# Minibinder design against a DUF2203 family protein

The target is a DUF2203 family protein from a Chloroflexota bacterium.

Target sequence: MPGTANRSGLPAAGAICPKTRPNKAGRGPLEEERLYSLKEARALLPATVRRLEQIAKLRGQMRAWGSAAEGMAPAEGDAPGLDELLASMNARLRELSDDGILVRDLRSGIIDFPGRDADGPLCWCFRLGEPDILYWHRPDEGFAGRKPVAEDC

Starting binder: SEEEVMKLKLEIYEDLAEHYEKLIKELMEKKDSGDDEAKKKFFKRIKEFLERILKFREEKVEILKASGGEISGSSEKAAKRIEKLIEILK

Here is the predicted structure of the unmutated complex.
Amino acid sequence: MPGTANRSGLPAAGAICPKTRPNKAGRGPLEEERLYSLKEARALLPATVRRLEQIAKLRGQMRAWGSAAEGMAPAEGDAPGLDELLASMNARLRELSDDGILVRDLRSGIIDFPGRDADGPLCWCFRLGEPDILYWHRPDEGFAGRKPVAEDC
Amino acid sequence: SEEEVMKLKLEIYEDLAEHYEKLIKELMEKKDSGDDEAKKKFFKRIKEFLERILKFREEKVEILKASGGEISGSSEKAAKRIEKLIEILK
């Protein structure tokens, strides 16, 4: 049976088990350095994906706004004009920030969930379009240096 | 953090300004087409949007100065591009 308790002491490369995130405050209202285990990051991922998709849609709507106004604009009462789109964008970005999610490339939807293991800080790395959080890296390695997570955690 | 949100917002605004710069140039090259009223309406709205971007950027600059940070060279280039666009749309 895969996943049996036969751990001999050789950890799989990149294997990281969930850790209890620190819940100690000691920070101001906006420095929410929340840490995630892999399991916690994966649990939040569906909501995070929804926010990223909303941002991508809003960016597309703002880009298309000028083309629609070029002479084929539908009835444009200015609500939901650019002001409404910008306010919605700000709210979505703040939701990501409040969760402590690090946005690395908003256009392609690359984000990091901050985490930690015995060797120090790490990032659970996700790109919009991927089926799950499947990669991680050290903070100084970035997206290009990401490694697969182990499946036996 | 508020700084991260402001940084991301500015990136989005600068990307939109670049997009609209291309549209503005195309519409100005079609100077004698039959849709001048649509162009005037479009230009007015874009000018107002670009002015909002510059005002927002000024707020970010003041926040960074208060915290000892610096303004990137790419952000300075984007601001100059936006200022030029506003002049063209005058």
């Amino acid at each position: 049976m895969p996943g049996t308790a036969n751990r001999s002491g050789l950890p799989a490369a990149g294997a990281i088990c969930p850790k209890t995130r620190p819940n100690k405050a000691g920070r101001g209202p906006l420095e929410e350095e929340r840490l995630y285990s892999l399991k916690e990051a994966r649990a939040l991922l569906p909501a995070t994906v929804r926010r990223l998709e909303q941002i991508a849609k809003l960016r597309g709507q703002m880009r298309a706004w000028g083309s629609a106004a070029e002479g084929m604009a539908p009835a444009e009462g200015d609500a939901p004009g650019l002001d409404e789109l910008l306010a919605s964008m700000n709210a979505r970005l703040r939701e990501l920030s409040d969760d402590g999610i690090l946005v690395r490339d908003l256009r392609s939807g690359i984000i990091d969930f901050p985490g930690r293991d015995a060797d120090g800080p790490l990032c659970w790395c996700f790109r919009l379009g991927e089926p799950d959080i499947l990669y991680w890296h050290r903070p100084d390695e970035g997206f290009a240096g990401r490694k697969p997570v182990a499946e036996d955690c | 953090s508020e700084e991260e949100v402001m940084k991301l917002k500015l990136e989005i605004y600068e990307d939109l300004a670049e997009h609209y710069e291309k549209l503005i140039k195309e519409l100005m090259e079609k100077k004698d087409s039959g849709d001048d009223e649509a162009k005037k309406k479009f230009f007015k709205r874009i000018k107002e949007f670009l002015e909002r971007i510059l005002k927002f950027r000024e707020e970010k600059v003041e926040i960074l100065k208060a915290s000892g940070g610096e303004i990137s060279g790419s952000s300075e280039k984007a601001a100059k591009r936006i200022e030029k666009l506003i002049e063209i749309l005058k």

None of these binders has been made or assayed, so every structure and binding effect here is a prediction.

## The face of helix 1

Trial 1 changes binder Ile12 to Gln, and the result scores below the starting design. On helix 1, Ile12 rests against target Arg59, Met89 and Leu106. Gln hydrogen-bonds to Arg59 and reaches target Met62, but leaves Met89 and Leu106. The polar bond probably cannot repay the lost hydrophobic contact, and Ile stays.

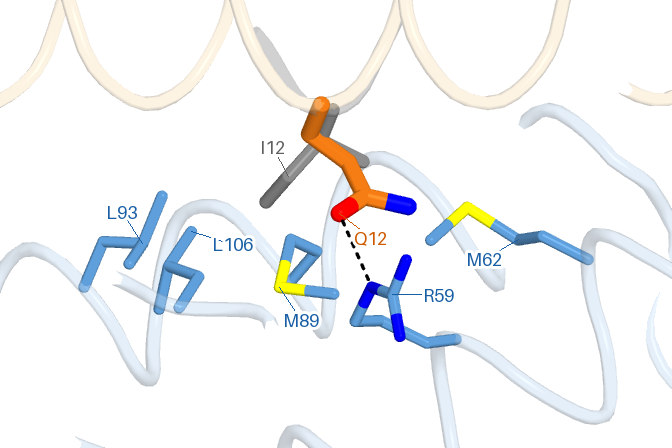
Binder Ile12 to Gln, with the old side chain in gray, the new in orange, and target Arg59, Met62, Met89, Leu93 and Leu106 in blue. Dashes in these pictures mark polar contacts in a single prediction; a bond that most other predictions lack is treated as absent in the text.

Trial 2, binder His19 to Phe, is predicted to be tolerated, with no clear gain. His19 lies against target Arg63 and hydrogen-bonds to its side chain and backbone. Phe keeps only the nonpolar contact, which suggests those bonds are dispensable. The working design retains His.

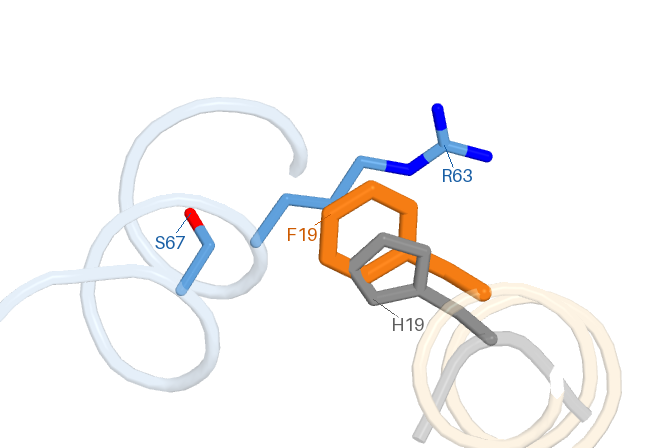
Binder His19 to Phe, with target Arg63 and Ser67.

Trial 3 combines Leu8 to Val, Tyr20 to Gln and Leu27 to Tyr on helix 1, and is inferior by the score. Val8 still meets target Leu93 and Val103, while position 27 makes no lasting contact either way. Gln20 gives up Tyr's contact with target Gly66 and moves its hydrogen bond from the backbone of target Met62 to that of Arg63. The binder also settles differently, so no single change can be blamed.

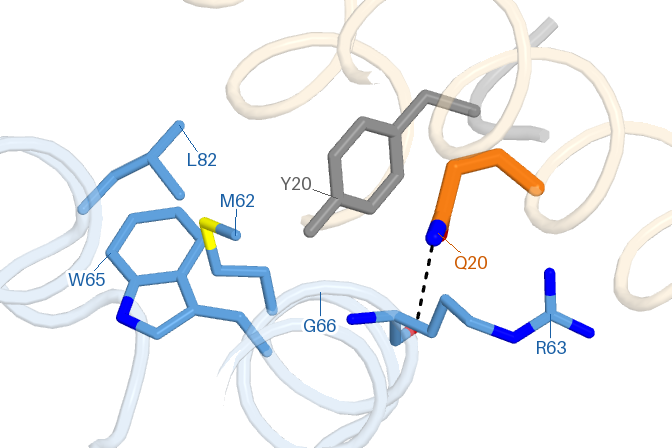
Binder Tyr20 to Gln, with target Met62, Arg63, Trp65, Gly66 and Leu82.

In trial 4, binder Tyr13 to Phe, Leu16 to Phe and Ile46 to Leu together bring a predicted loss. The new helix 1 rings keep the old partners: target Leu86 for position 13, and Met62 and Arg63 for position 16. Leu46, on helix 2, grazes target Gly66. Elsewhere, binder Arg45 leaves target Trp65 and binder Lys9 leaves target Leu93, perhaps because the added bulk disturbs the fit.

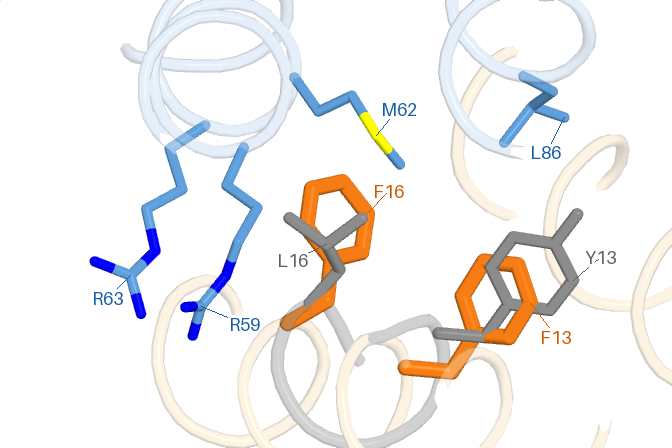
Binder Leu16 to Phe and Tyr13 to Phe, with target Arg59, Met62, Arg63 and Leu86.

Trial 5 takes Tyr13 to Phe alone and scores level with the working design. Phe13 drops its contact with target Leu86, which binder Phe56 picks up. The hydroxyl seems to matter little, pointing to the other changes, or the combination, in trial 4. Tyr13 remains.

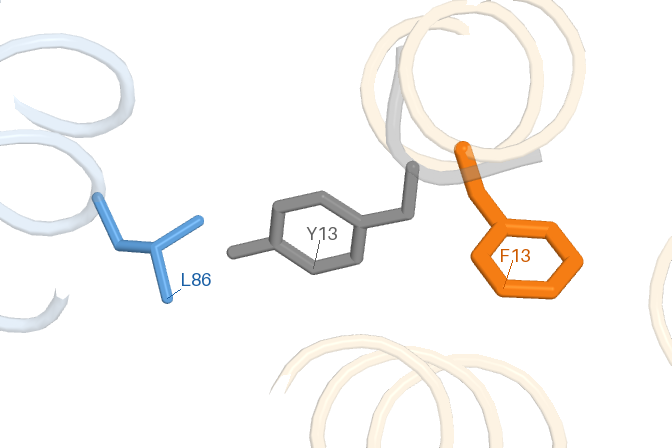
Binder Tyr13 to Phe, with target Leu86.

## The flanks of the interface

Trial 6 changes binder Leu8 to Arg, Tyr13 to Phe and Arg45 to Ala, and predicted affinity is far lower. The complex cannot be modelled reliably, so the new contacts are unknown. Arg8 puts a charge where Leu met hydrophobic target Leu93 and Val103, and Ala45 removes the long side chain that lay against target Trp65. Either could be responsible, since Phe13 alone is neutral.

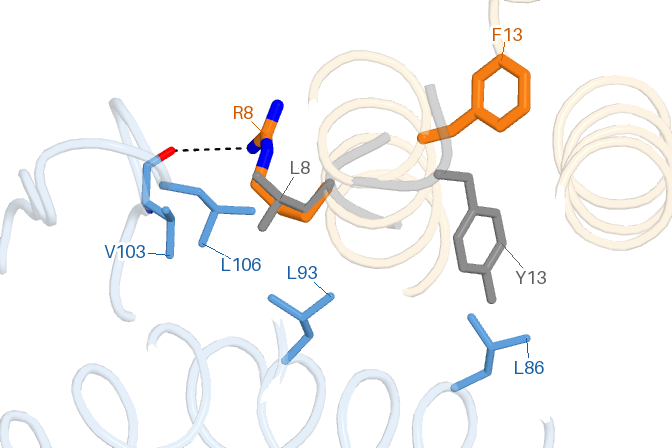
Binder Leu8 to Arg and Tyr13 to Phe, with target Leu86, Leu93, Val103 and Leu106.

With binder Leu27 to Trp in trial 7, predicted affinity is essentially unchanged. Neither side chain engages the target consistently from this far end of helix 1, so the large ring apparently has nothing to bury against. The change is not kept.

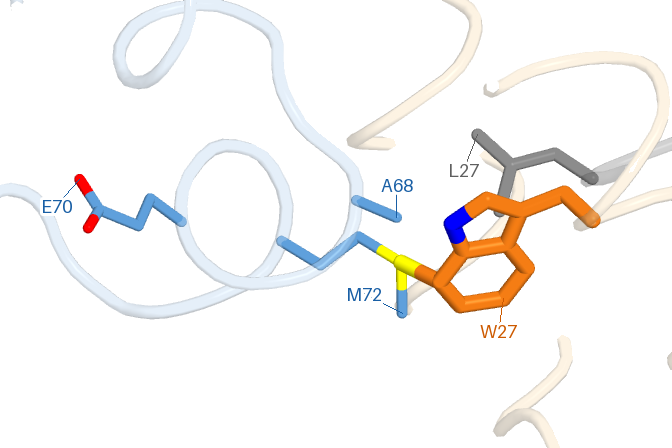
Binder Leu27 to Trp, with target Ala68, Glu70 and Met72.

## Helix 2 and the hydrophobic patch

Trial 8, Phe56 to Trp on helix 2, scores above the working design and replaces it. Phe56 has no persistent target contact, whereas Trp reaches target Met62, Leu86, Met89 and Asn90 and hydrogen-bonds to Asn90. The larger indole plausibly spans a gap, covering nonpolar surface while offering an NH to a polar neighbor. Binder Phe49 also gains target Met62, though binder Tyr13 loses target Leu86.

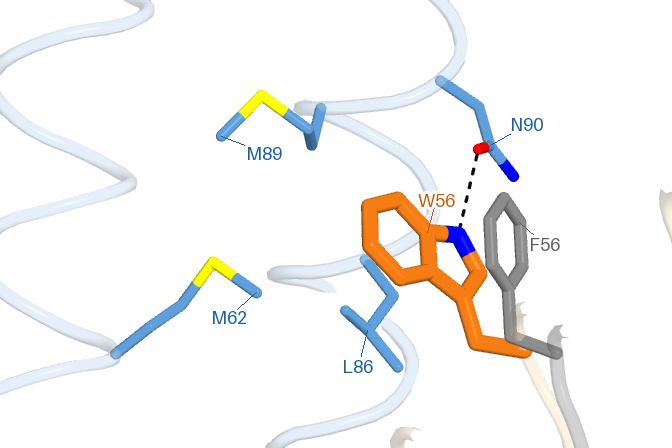
Binder Phe56 to Trp, with the old binder laid onto the new pose, beside target Met62, Leu86, Met89 and Asn90.

Trial 9 adds Ile12 to Gln, Arg45 to His and Ile53 to Phe to the Trp56 design, for a large predicted loss. Gln12 again bonds to target Arg59, but gives up target Met62, Met89 and Leu93. His45 touches target Trp65 without Arg's hydrogen bond to its backbone, and Phe53 loses Ile's contact with target Leu86. The binder moves, and the three effects cannot be separated here.

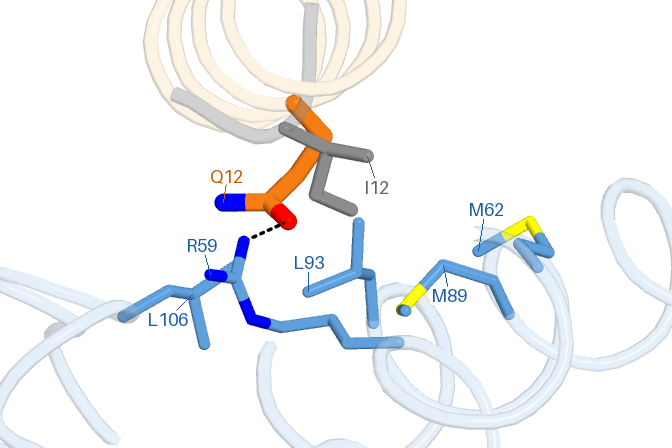
Binder Ile12 to Gln, with target Arg59, Met62, Met89, Leu93 and Leu106.

Trial 10 brings Leu27 to Val, Phe42 to Ile and Ile53 to Phe, and is superior by the score, so all three enter the working design. Val27 stays clear of the target, Ile42 only brushes target Gly66, Ser67 and Ala68 where Phe leaned on the first two, and Phe53 leaves target Leu86. These contacts do not explain the gain. The benefit may be indirect, as binder Tyr13 now meets target Met62 and Leu86, and binder Glu48 meets target Leu82.

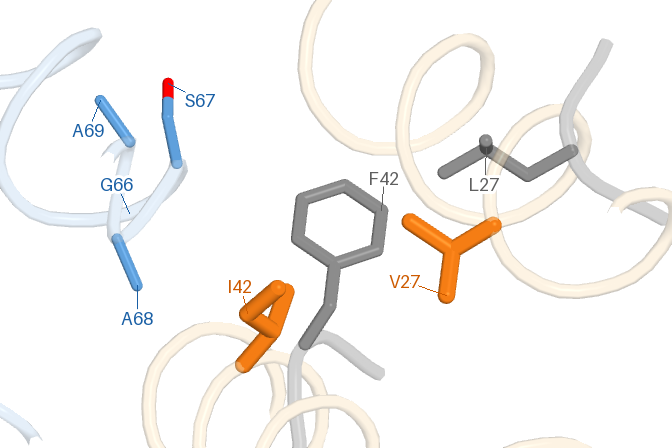
Binder Phe42 to Ile and Leu27 to Val, with target Gly66, Ser67, Ala68 and Ala69.

Trial 11, with binder Ile12 to Gln, Lys31 to Ala and Lys60 to Asn, scores far below the new working design. Positions 31, in a loop, and 60, on helix 2, have no regular target partner before or after. Gln12 trades target Met89 and Leu93 for its bond to target Arg59, and binder Tyr13 loses target Met62 and Leu86. Given trial 1, Gln12 is the likeliest cause, though the others may add to it.

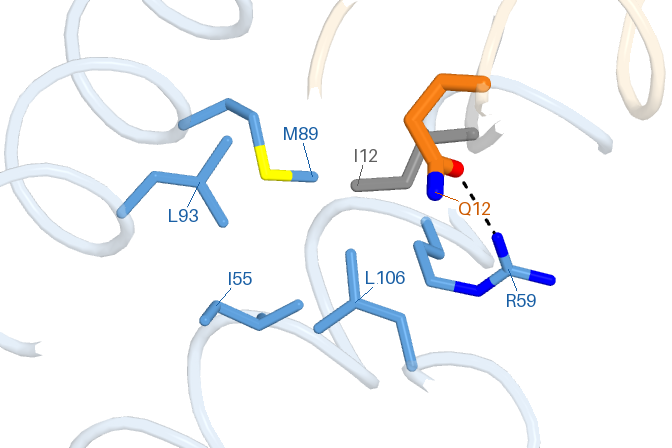
Binder Ile12 to Gln, with target Ile55, Arg59, Met89, Leu93 and Leu106.

## The rim around target Trp65

Trial 12 changes Ala38 to Glu on helix 2 and is predicted to be tolerated, without advantage. Neither residue holds a target contact, so the added charge probably faces solvent. Ala stays.

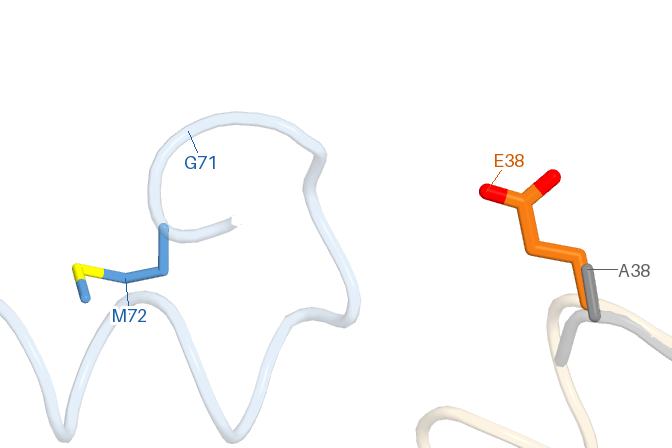
Binder Ala38 to Glu, with target Gly71 and Met72.

Binder Arg45 to His, alone in trial 13, is predicted to be severely damaging. Both residues lie against target Trp65, but only Arg hydrogen-bonds to its backbone. Nearby, binder Ile46 loses target Gly66 and binder Glu48 loses target Leu82. Arg's reach and positive charge suit an aromatic ring beside a backbone carbonyl, and the shorter, mostly neutral His seems unable to secure this edge.

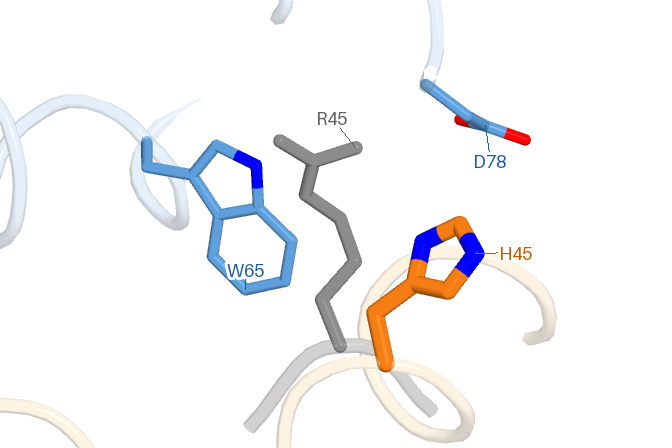
Binder Arg45 to His, with target Trp65 and Asp78.

Trial 14 joins binder Lys9 to Ala, Ile12 to Gln and Arg45 to His, and is far inferior by the score. Ala9, on helix 1, cannot make Lys's hydrogen bond to target Asn90 and only skims target Leu93. Gln12 is left with its bond to target Arg59, and His45 slips from target Trp65 to Ala69. Because the latter two each score lower alone, the cost of Ala9 is unknown.

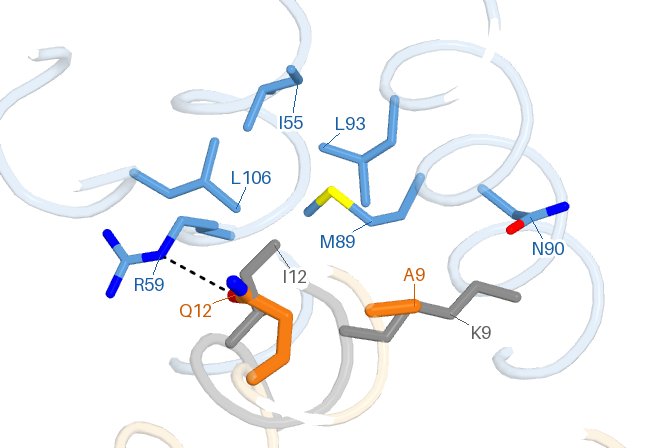
Binder Ile12 to Gln and Lys9 to Ala, with target Ile55, Arg59, Met89, Asn90, Leu93 and Leu106.

## The charged contacts

Trial 15 trims Arg52 to Ala on helix 2, and predicted affinity is lower. Ala still touches target Leu82 but cannot form Arg's salt bridge with target Asp83. Binder Tyr13 also loses target Met62 and Leu86, so the charge pair may help seat the neighboring hydrophobic surface.

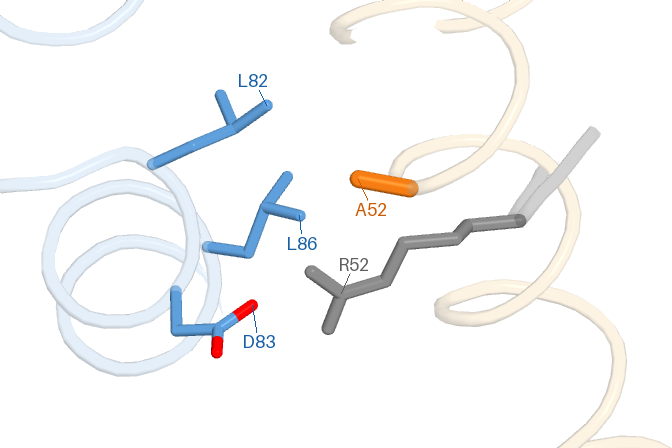
Binder Arg52 to Ala, with target Leu82, Asp83 and Leu86.

In trial 16, binder Leu8 to Met, Asp15 to Glu and Ala38 to Tyr score below the working design. Met8 keeps target Leu93 and Val103, and Tyr38 lightly contacts target Ala69 and Glu70. On helix 1, Asp15 forms salt bridges with target Arg59, Arg63 and Arg107, while Glu15 keeps the first two and merely rests against Arg107, which pairs with binder Glu18. The shorter acid may fit this cluster better, but it is not tested separately.

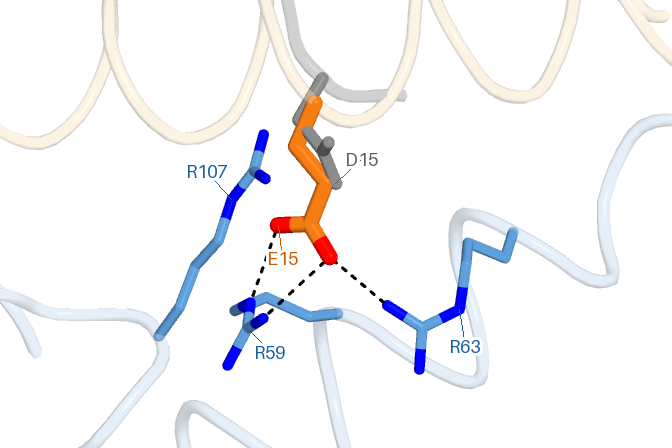
Binder Asp15 to Glu, with target Arg59, Arg63 and Arg107.

Trial 17 changes binder Glu2 to Asn, Phe49 to Tyr and Arg52 to Gln, and the predicted loss is large. Asn2, at the start of helix 1, forfeits a salt bridge with target Arg94, and Gln52 forfeits the one with target Asp83. Tyr49 keeps target Met62 and Leu82, adding contact with target Trp65 and a hydrogen bond to the Met62 backbone. Losing both charge pairs is a plausible cause, consistent with trial 15, although Tyr49 could contribute.

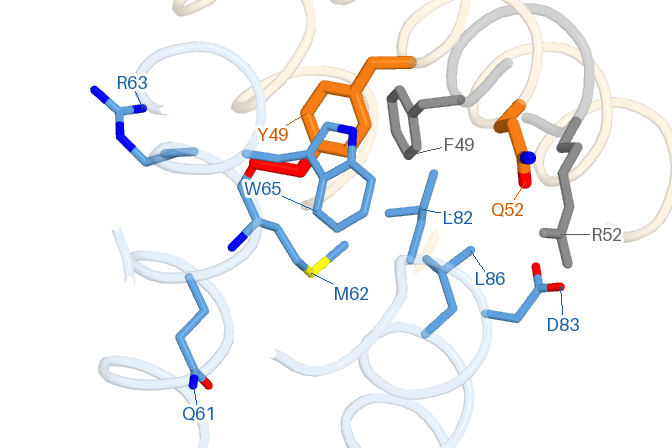
Binder Phe49 to Tyr and Arg52 to Gln, with target Gln61, Met62, Arg63, Trp65, Leu82, Asp83 and Leu86.

## What the target wants from a binder

The best design overall comes from trial 10 and carries Leu27 to Val, Phe42 to Ile, Ile53 to Phe and Phe56 to Trp. It scores far above the start, and its interface is modelled with confidence.

Final binder: SEEEVMKLKLEIYEDLAEHYEKLIKEVMEKKDSGDDEAKKKIFKRIKEFLERFLKWREEKVEILKASGGEISGSSEKAAKRIEKLIEILK

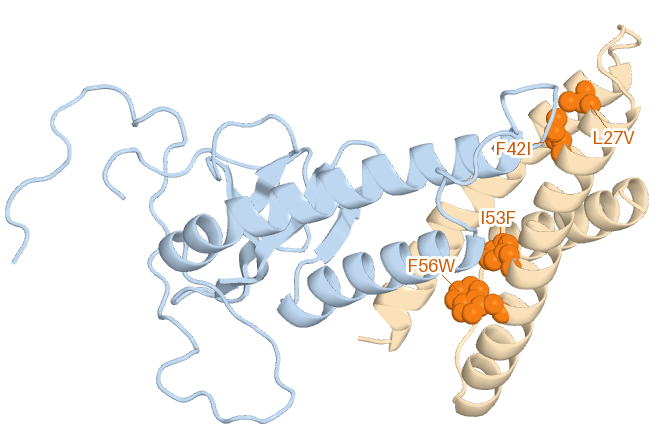
The whole final complex, with the target in pale blue, the binder in pale orange and the side chains that differ from the start as orange spheres.

The predictions favor hydrophobic side chains across the target's nonpolar surface. Binder Ile12 covers target Met89, Leu93 and Leu106, supported by binder Leu8, Tyr13, Leu16 and Phe49. At binder position 56, Trp is preferred to Phe, apparently for its reach toward target Leu86, Met89 and Asn90.

Around that center, they favor long, positive side chains on helix 2: Arg45 against target Trp65 and Arg52 paired with target Asp83. Binder Asp15 at the target's arginine cluster and Glu2 at target Arg94 also look worth keeping, though that evidence comes only from combined changes.

The predictions argue against Gln at binder position 12, His at 45 and Ala at 52, and less directly against a charge at 8. Binder positions 13, 19, 27 and 38 each accept the single change tried there, which makes them the most promising places for variation.